The target is a DUF6950 domain-containing protein from Mangrovibacter, and the sequence may cover just one of its domains.

Target: MIGLINILNEALDNPYEIGKNDCNLIVLKWIDLFCGTDYMSTANLGYDNVKDGLKLFQSIGFTGIEELIKQHSDEVQTPILGDIWVASTGLNVTVFQHNAHIAVLEDHTGFYMNKKAITEDGKFYRLRKVTNG

Starting nanobody, numbered sequentially along the chain: EVQLVESGGGLVQAGGFLRLSCELRGSTFSTAQMAWFRQAPGKEREFVAGMNGETEYAEFVKGRFTISRDNAKSTVYLQMSSLKPEDTAIYFCARLVVVLDDDDPLEYAYWGRGTQVTVSS

Modelled complex:
């Protein structure tokens, strides 16, 4: 869990920028750390916009980030440390640290930790460690 | 290493104004999770104003102070107006970070040395 804290603080310390410091990359870094995957090797090739970000997931065999998250997680009802939220649209994601989640500022210049509950429709996911099966 | 450097303090007459600045130095860029605190002689340090997505103000400022930021300069400001002798204190900026804690995931872990504000009657 110290690794997740480092991922979150690194995101908070840098500007928001699609393809360099965005919510998808935070989630991928977390999955790679917790599950032992290496999605960031592909993501580090970069993308500049939402459309090219979607193509990144398609290039590794997923329709989008929610399908990737589902491969590594189980749906849960109440988030705890490390859980991932995905909007019903499939386009917005975030990661929880207890009663707060990482969020983009309204002016899109950076991140902050939002303590207000998410009101948008979506689902919570809890990562599984990679096992034989 | 993260460093916070306050400036802009000084001596001002009651009813006057000052703008405090806090420059972030080191590996950090974002000014989005910053706050101002103050400590008057013989009193405990107290929250004045902060940012974490939204701005928040202590009740005693009553709309007299405004916190703002400039990411291009890595600087947070405290615009102080209608200053009162009771505002005399050392003003500190602090940065909020994520920590591993059971109750509160956020902590002000970095503090500047402070800048003195003295309001004369």
């Amino acid at each position: 869990m110290i690794g997740l804290i480092n991922i979150l603080n690194e995101a908070l310390d840098n500007p928001y920028e699609i393809g360099k410091n965005d919510c998808n990359l935070i989630v991928l870094k977390w999955i790679d750390l917790f599950c032992g995957t290496d999605y960031m090797s592909t993501a580090n090739l970069g993308y500049d916009n939402v459309k090219d970000g979607l193509k990144l997931f398609q290039s590794i065999g997923f329709t989008g980030i929610e399908e990737l998250i589902k491969q590594h997680s189980d749906e849960v009802q109440t988030p705890i440390l490390g859980d991932i939220w995905v909007a019903s649209t499939g386009l917005n994601v975030t990661v929880f640290q207890h009663n707060a989640h990482i969020a983009v500022l309204e002016d899109h210049t950076g991140f902050y930790m939002n303590k207000k509950a998410i009101t948008e429709d979506g689902k919570f996911y809890r990562l599984r460690k990679v096992t034989n099966g | 290493e993260v460093q916070l450097v306050e400036s802009g303090g000084g001596l001002v007459q009651a009813g006057g104004f000052l703008r405090l600045s806090c420059e972030l130095r080191g590996s950090t860029f974002s000014t989005a999770q910053m706050a101002w605190f103050r400590q008057a002689p013989g009193k405990e340090r107290e929250f004045v104003a902060g940012m974490n997505g939204e701005t928040e103000y202590a009740e005693f400022v009553k709309g007299r102070f405004t916190i703002s930021r400039d990411n291009a300069k890595s600087t947070v400001y405290l615009q102080m107006s209608s200053l009162k002798p009771e505002d005399t204190a050392i003003y500190f900026c602090a940065r909020l970070v994520v920590v591993l804690d059971d109750d509160d995931p956020l902590e002000y872990a970095y503090w500047g040395r402070g800048t003195q504000v003295t309001v004369s009657s």

Nothing here is tested at the bench: all structures and all effects on binding are a model's predictions.

## Mutant 1: V98W and D103N

With V98W and D103N in CDR3, the nanobody ranks far worse than the starting design. Its Val98 nestles among the target's Ile5, Leu8, Asn9, Gln97 and Met113, while its Asp103 only grazes the target's Asn99. The mutant cannot be placed reliably. Tryptophan is probably too large for the valine's site, although the swaps are not separated.

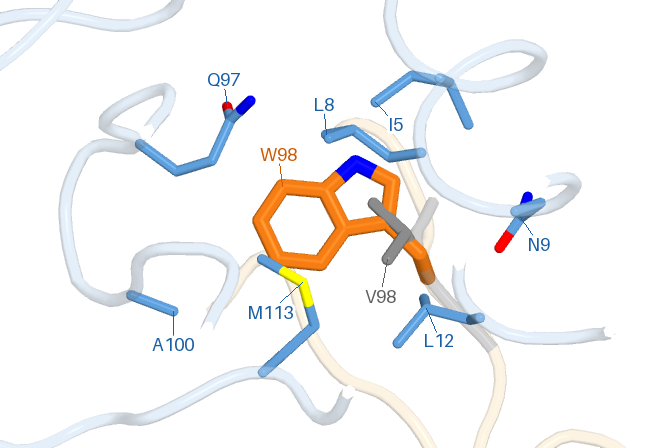
V98W beside target Ile5, Leu8, Asn9, Gln97 and Met113, with the old side chain gray, the new one orange and target residues blue. Dashes in these pictures mark polar contacts in a single prediction; only those that persist from model to model count as bonds in the text.

## Mutant 2: F29L and S30R

The CDR1 swaps F29L and S30R are expected to hurt greatly. The binder's Phe29 rests on target Pro15 and forms a main-chain hydrogen bond with target Asp13; neighbouring Ser30 brushes target Leu12 and Asp13. The mutant's pose is uncertain. Leucine could keep the main-chain bond, so crowding by arginine is a plausible but unproven cause.

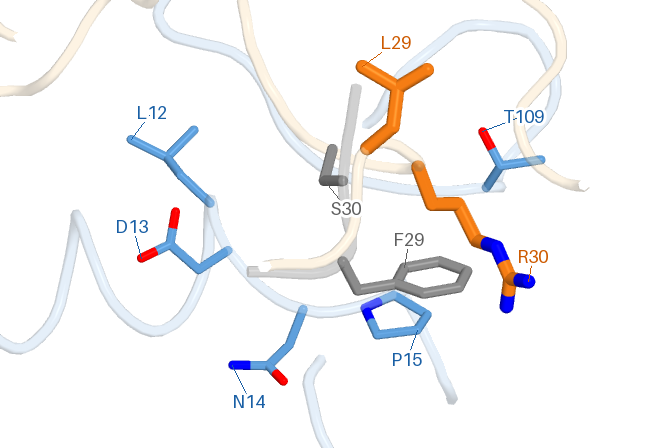
F29L and S30R near target Leu12, Asp13, Asn14 and Pro15.

## Mutant 3: G53V

Predicted affinity decreases sharply with G53V in CDR2. The binder's Gly53 makes only glancing contact with target Leu105 and Tyr112, and the valine mutant has no dependable pose. Glycine may permit a close approach or a backbone turn that a branched residue cannot.

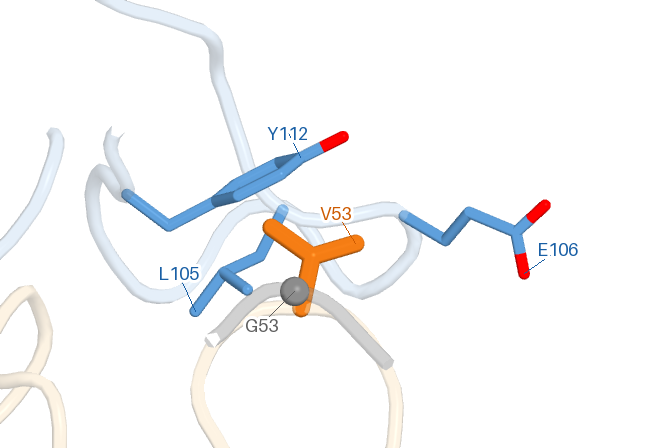
G53V, laid onto the earlier design's pose, near target Leu105, Glu106 and Tyr112.

## Mutant 4: L100I and D101L

Combining L100I and D101L in CDR3 makes the modelled interaction weaker. The binder's Leu100 leans on target Ile2, whereas isoleucine meets target Ile5. The backbone hydrogen bond from binder Asp101 to target His98 disappears, and leucine finds no lasting partner. That loss may outweigh the new packing of binder Phe29 on target Asp13.

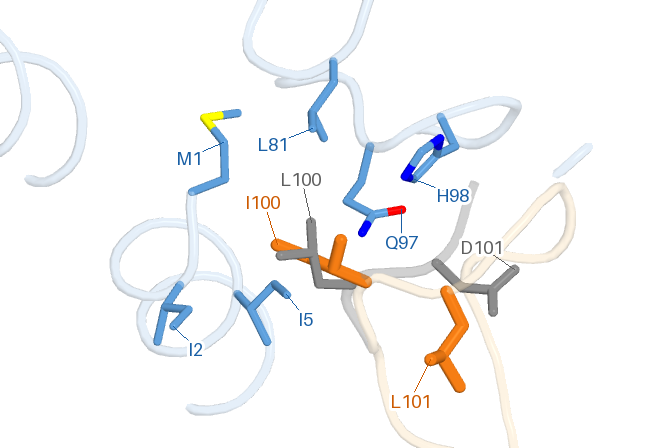
L100I and D101L near target Ile2, Ile5, Gln97 and His98.

## Mutant 5: L100V and D104Q

The CDR3 pair L100V and D104Q is far inferior by the score, and its binding mode is unresolved. Valine shortens the side chain that reaches target Ile2, and neutral glutamine cannot reproduce the salt bridge from binder Asp104 to target Lys115. Either loss could be responsible.

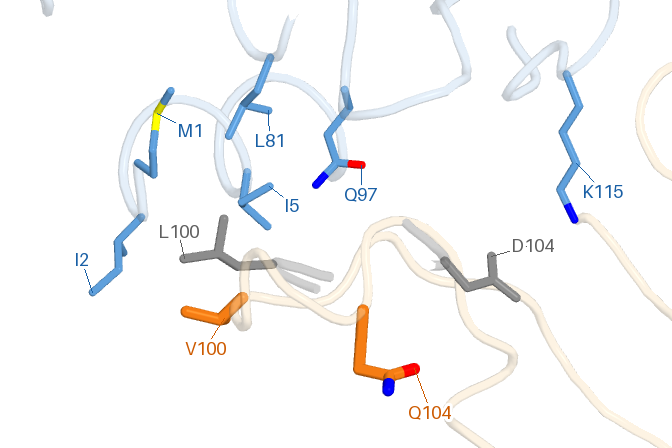
L100V and D104Q near target Ile2, Ile5, Gln97 and Lys115.

## Mutant 6: D102Q and P105L

D102Q with P105L, again in CDR3, ranks worse. In the running best, still the starting design, Asp102 skims target His98 and Pro105 lies against target Gln97. The model offers no trustworthy arrangement for the mutant. Losing a charge or losing proline's rigidity might each unsettle the loop.

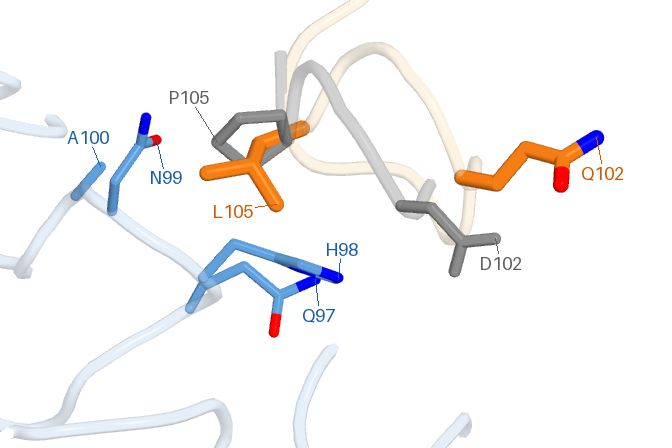
D102Q and P105L near target Gln97, His98, Asn99 and Ala100.

## Mutant 7: G53L

With G53L in CDR2, the modelled interaction gets much weaker, and the pose is again doubtful. Leucine branches farther from the backbone than valine, yet is no remedy. The binder probably needs glycine's small size or flexibility beside target Leu105 and Tyr112, hydrophobic as those neighbours are.

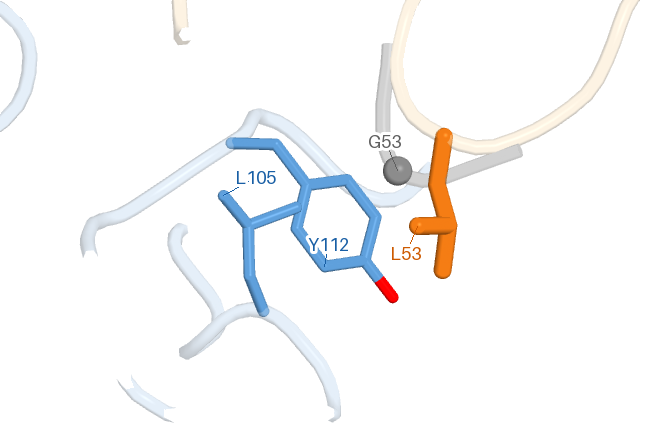
G53L beside target Leu105 and Tyr112.

## Mutant 8: F29P and V99L

F29P in CDR1 and V99L in CDR3 together rank far worse. Both original residues make backbone hydrogen bonds, Phe29 to target Asp13 and Val99 to target Gln97. Proline lacks an amide hydrogen and restricts the chain, so it may disrupt the former. Without a credible pose, however, leucine cannot be cleared.

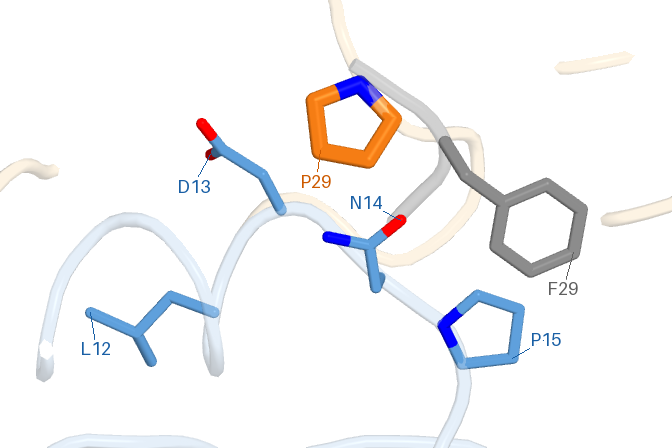
F29P near target Leu12, Asp13, Asn14 and Pro15.

## Mutant 9: R95M

R95M, at the base of CDR3, causes a large decrease in predicted affinity. The binder's Arg95 grips the end of a target helix, forming a salt bridge with Asp13 and a hydrogen bond to the Leu12 backbone. Methionine offers length but neither charge nor a hydrogen-bond donor, which likely explains why the mutant finds no settled position.

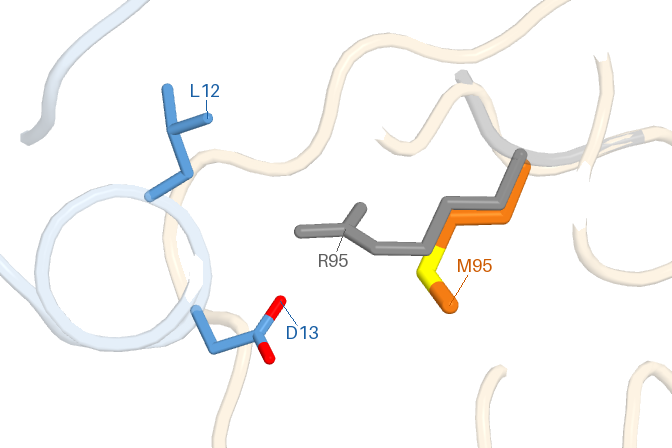
R95M, laid onto the earlier design's pose, beside target Leu12 and Asp13.

## Mutant 10: E54T and L106Y

The mutant carrying E54T in CDR2 and L106Y in CDR3 is much inferior by the score. The binder's Glu54 pairs with target Lys116, and its Leu106 sits against target Met113 and Lys115. Threonine removes the charge and tyrosine adds a bulky ring; the unreliable pose leaves their shares unknown.

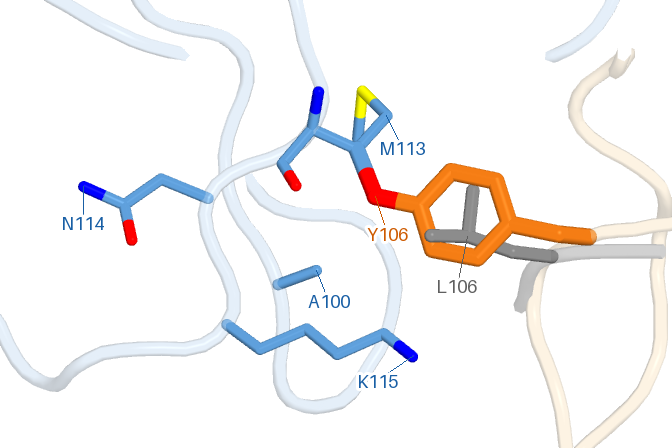
L106Y near target Ala100, Met113, Asn114 and Lys115.

## Mutant 11: P105L

On its own, P105L is expected to hurt severely, and it yields no convincing pose. The binder's proline probably both fits against target Gln97 and holds CDR3 in shape. This swap could account for the decline of mutant 6, though the contacts do not explain why that double swap loses less.

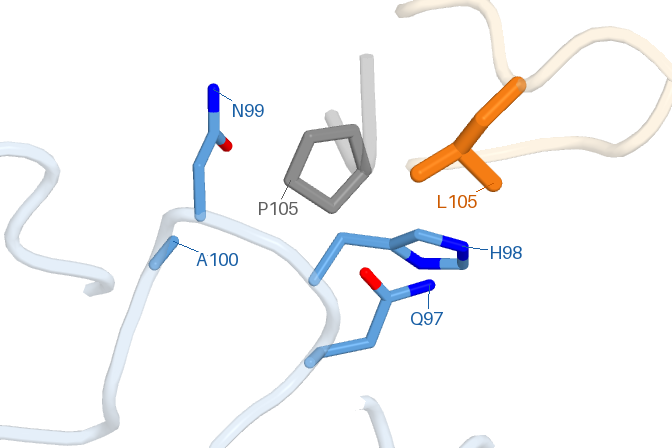
P105L, laid onto the earlier design's pose, near target Gln97, His98, Asn99 and Ala100.

## Mutant 12: F29K and L106I

With F29K in CDR1 and L106I in CDR3, the design ranks better and becomes the running best. Its Lys29 retains the main-chain bond to target Asp13 and the packing on Pro15, so a ring appears unnecessary. Its Ile106 still meets target Met113 and Lys115. Binder Ser30 gains contact with target Asn14, while framework Asn71 loses its hydrogen bond to target Thr109. These shifts do not clearly explain the gain, and neither swap can be credited alone.

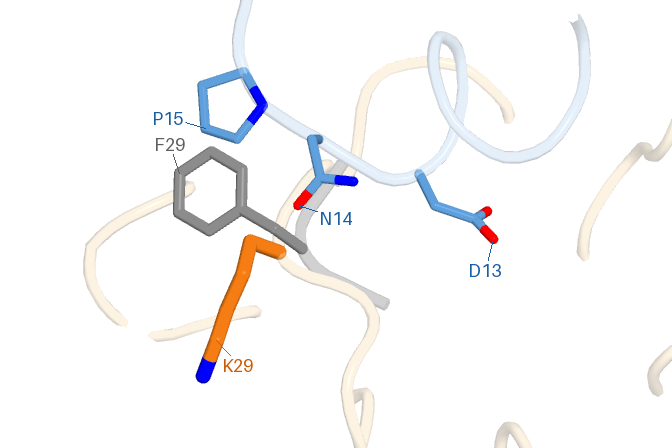
F29K near target Asp13, Asn14 and Pro15.

## Mutant 13: G53P and P105W

Adding G53P in CDR2 and P105W in CDR3 makes the modelled interaction far weaker. Proline stiffens the binder beside target Leu105 and Tyr112, and tryptophan replaces the compact ring that meets target Gln97. No firm pose emerges. Both positions have already resisted single swaps, so both may contribute.

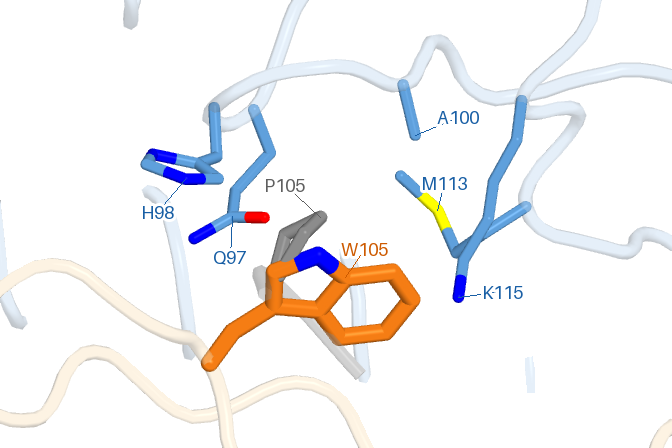
P105W near target Gln97, His98, Ala100, Met113 and Lys115.

## Mutant 14: D103E

D103E in CDR3 leaves predicted affinity essentially unchanged and is not kept. Like the aspartate, glutamate only brushes target Asn99. The side chain seems too peripheral for extra length to matter when its charge is preserved.

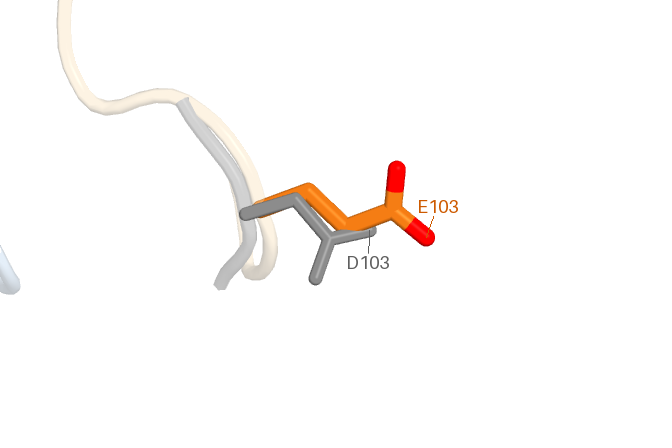
D103E, with no target residue close enough to be drawn.

## Mutant 15: Q33N and D102E

Predicted affinity increases with Q33N in CDR1 and D102E in CDR3, and both are carried forward. The shorter Asn33 still packs against target Leu12 and Tyr112, but its hydrogen bond goes to the target backbone at Phe111 rather than Met113. Where Asp102 scarcely reached target His98, Glu102 lies against it and adds a backbone hydrogen bond. Binder Pro105 also picks up target Ala100. A closer fit of CDR3 may be the reason, but the swaps are not isolated.

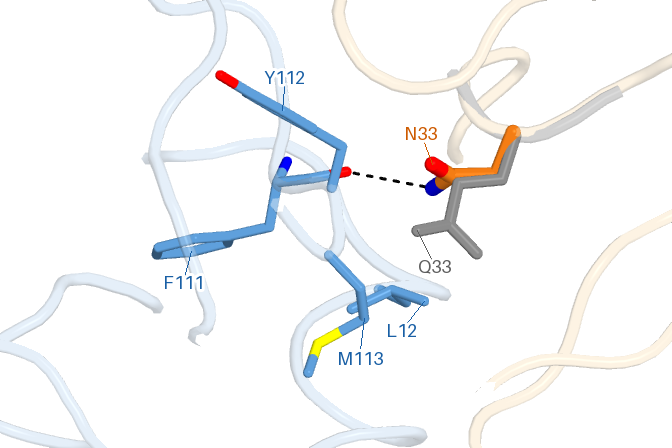
Q33N near target Leu12, Phe111, Tyr112 and Met113.

## Mutant 16: L100D

L100D in CDR3 is superior to the running best by the score and is retained. By this stage the binder's Leu100 touches target Met1 and Ile5. Aspartate keeps the Ile5 contact and adds a hydrogen bond to target His98, which the earlier isoleucine and valine side chains could not offer. That bond plausibly outweighs the packing lost at target Met1, between binder Pro105 and target Ala100, and between binder Asn33 and Val98 and target Leu12.

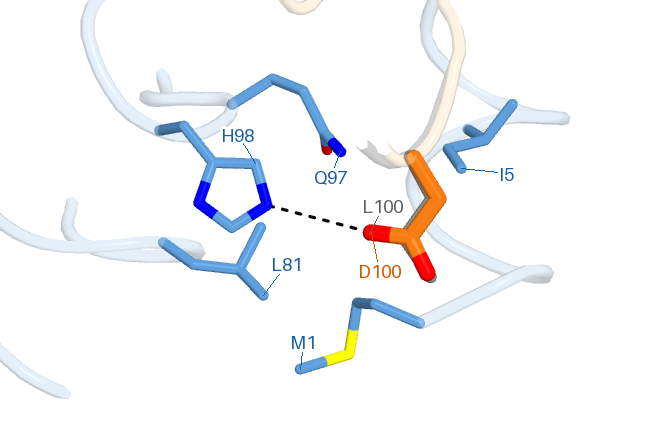
L100D near target Met1, Ile5, Gln97 and His98.

## What the predictions favor

The best design overall is mutant 16, which carries F29K, Q33N, L100D, D102E and L106I. It ranks far better than the start, and its interface is predicted with confidence.

Final nanobody: EVQLVESGGGLVQAGGFLRLSCELRGSTKSTANMAWFRQAPGKEREFVAGMNGETEYAEFVKGRFTISRDNAKSTVYLQMSSLKPEDTAIYFCARLVVVDDEDDPIEYAYWGRGTQVTVSS

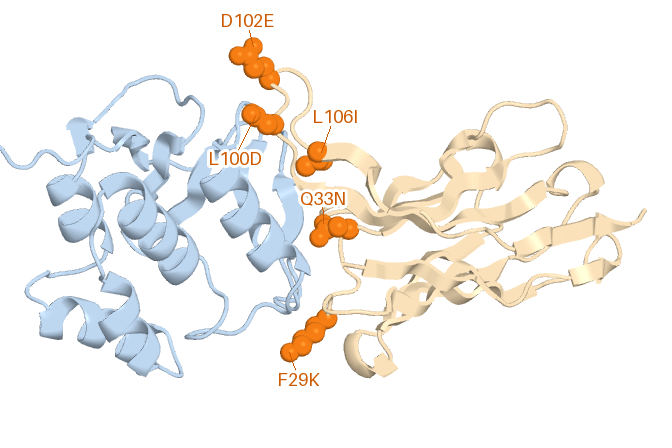
The final complex, with the target pale blue, the binder pale orange and the side chains that differ from the start as orange spheres.

The predictions favor compact hydrophobic residues in CDR3, surrounded by polar anchors. Binder Val98 fits between the target's helix and strands, Pro105 lies on target Gln97, and an aliphatic residue at binder position 106 covers target Met113 and Lys115. Binder Arg95 supplies a positive charge for target Asp13. Salt bridges also persist from binder Glu54, Arg69 and Asp104 to target Lys116, Asp107 and Lys115 respectively, although none is tested alone.

Around target His98, the model prefers a short hydrogen-bonding side chain at binder position 100 and accommodates glutamate at 102. Binder positions 29 and 30 need backbones able to pair with target Asp13, while Asn33 and Asn52 provide small amides for the target strand bearing Phe111 to Met113.

The clearest things to avoid in the binder are replacing Gly53, removing the charge of Arg95 and giving up Pro105. Large aromatic residues at 98, 105 or 106 and proline at 29 also appear unfavorable, though that evidence comes only from paired swaps.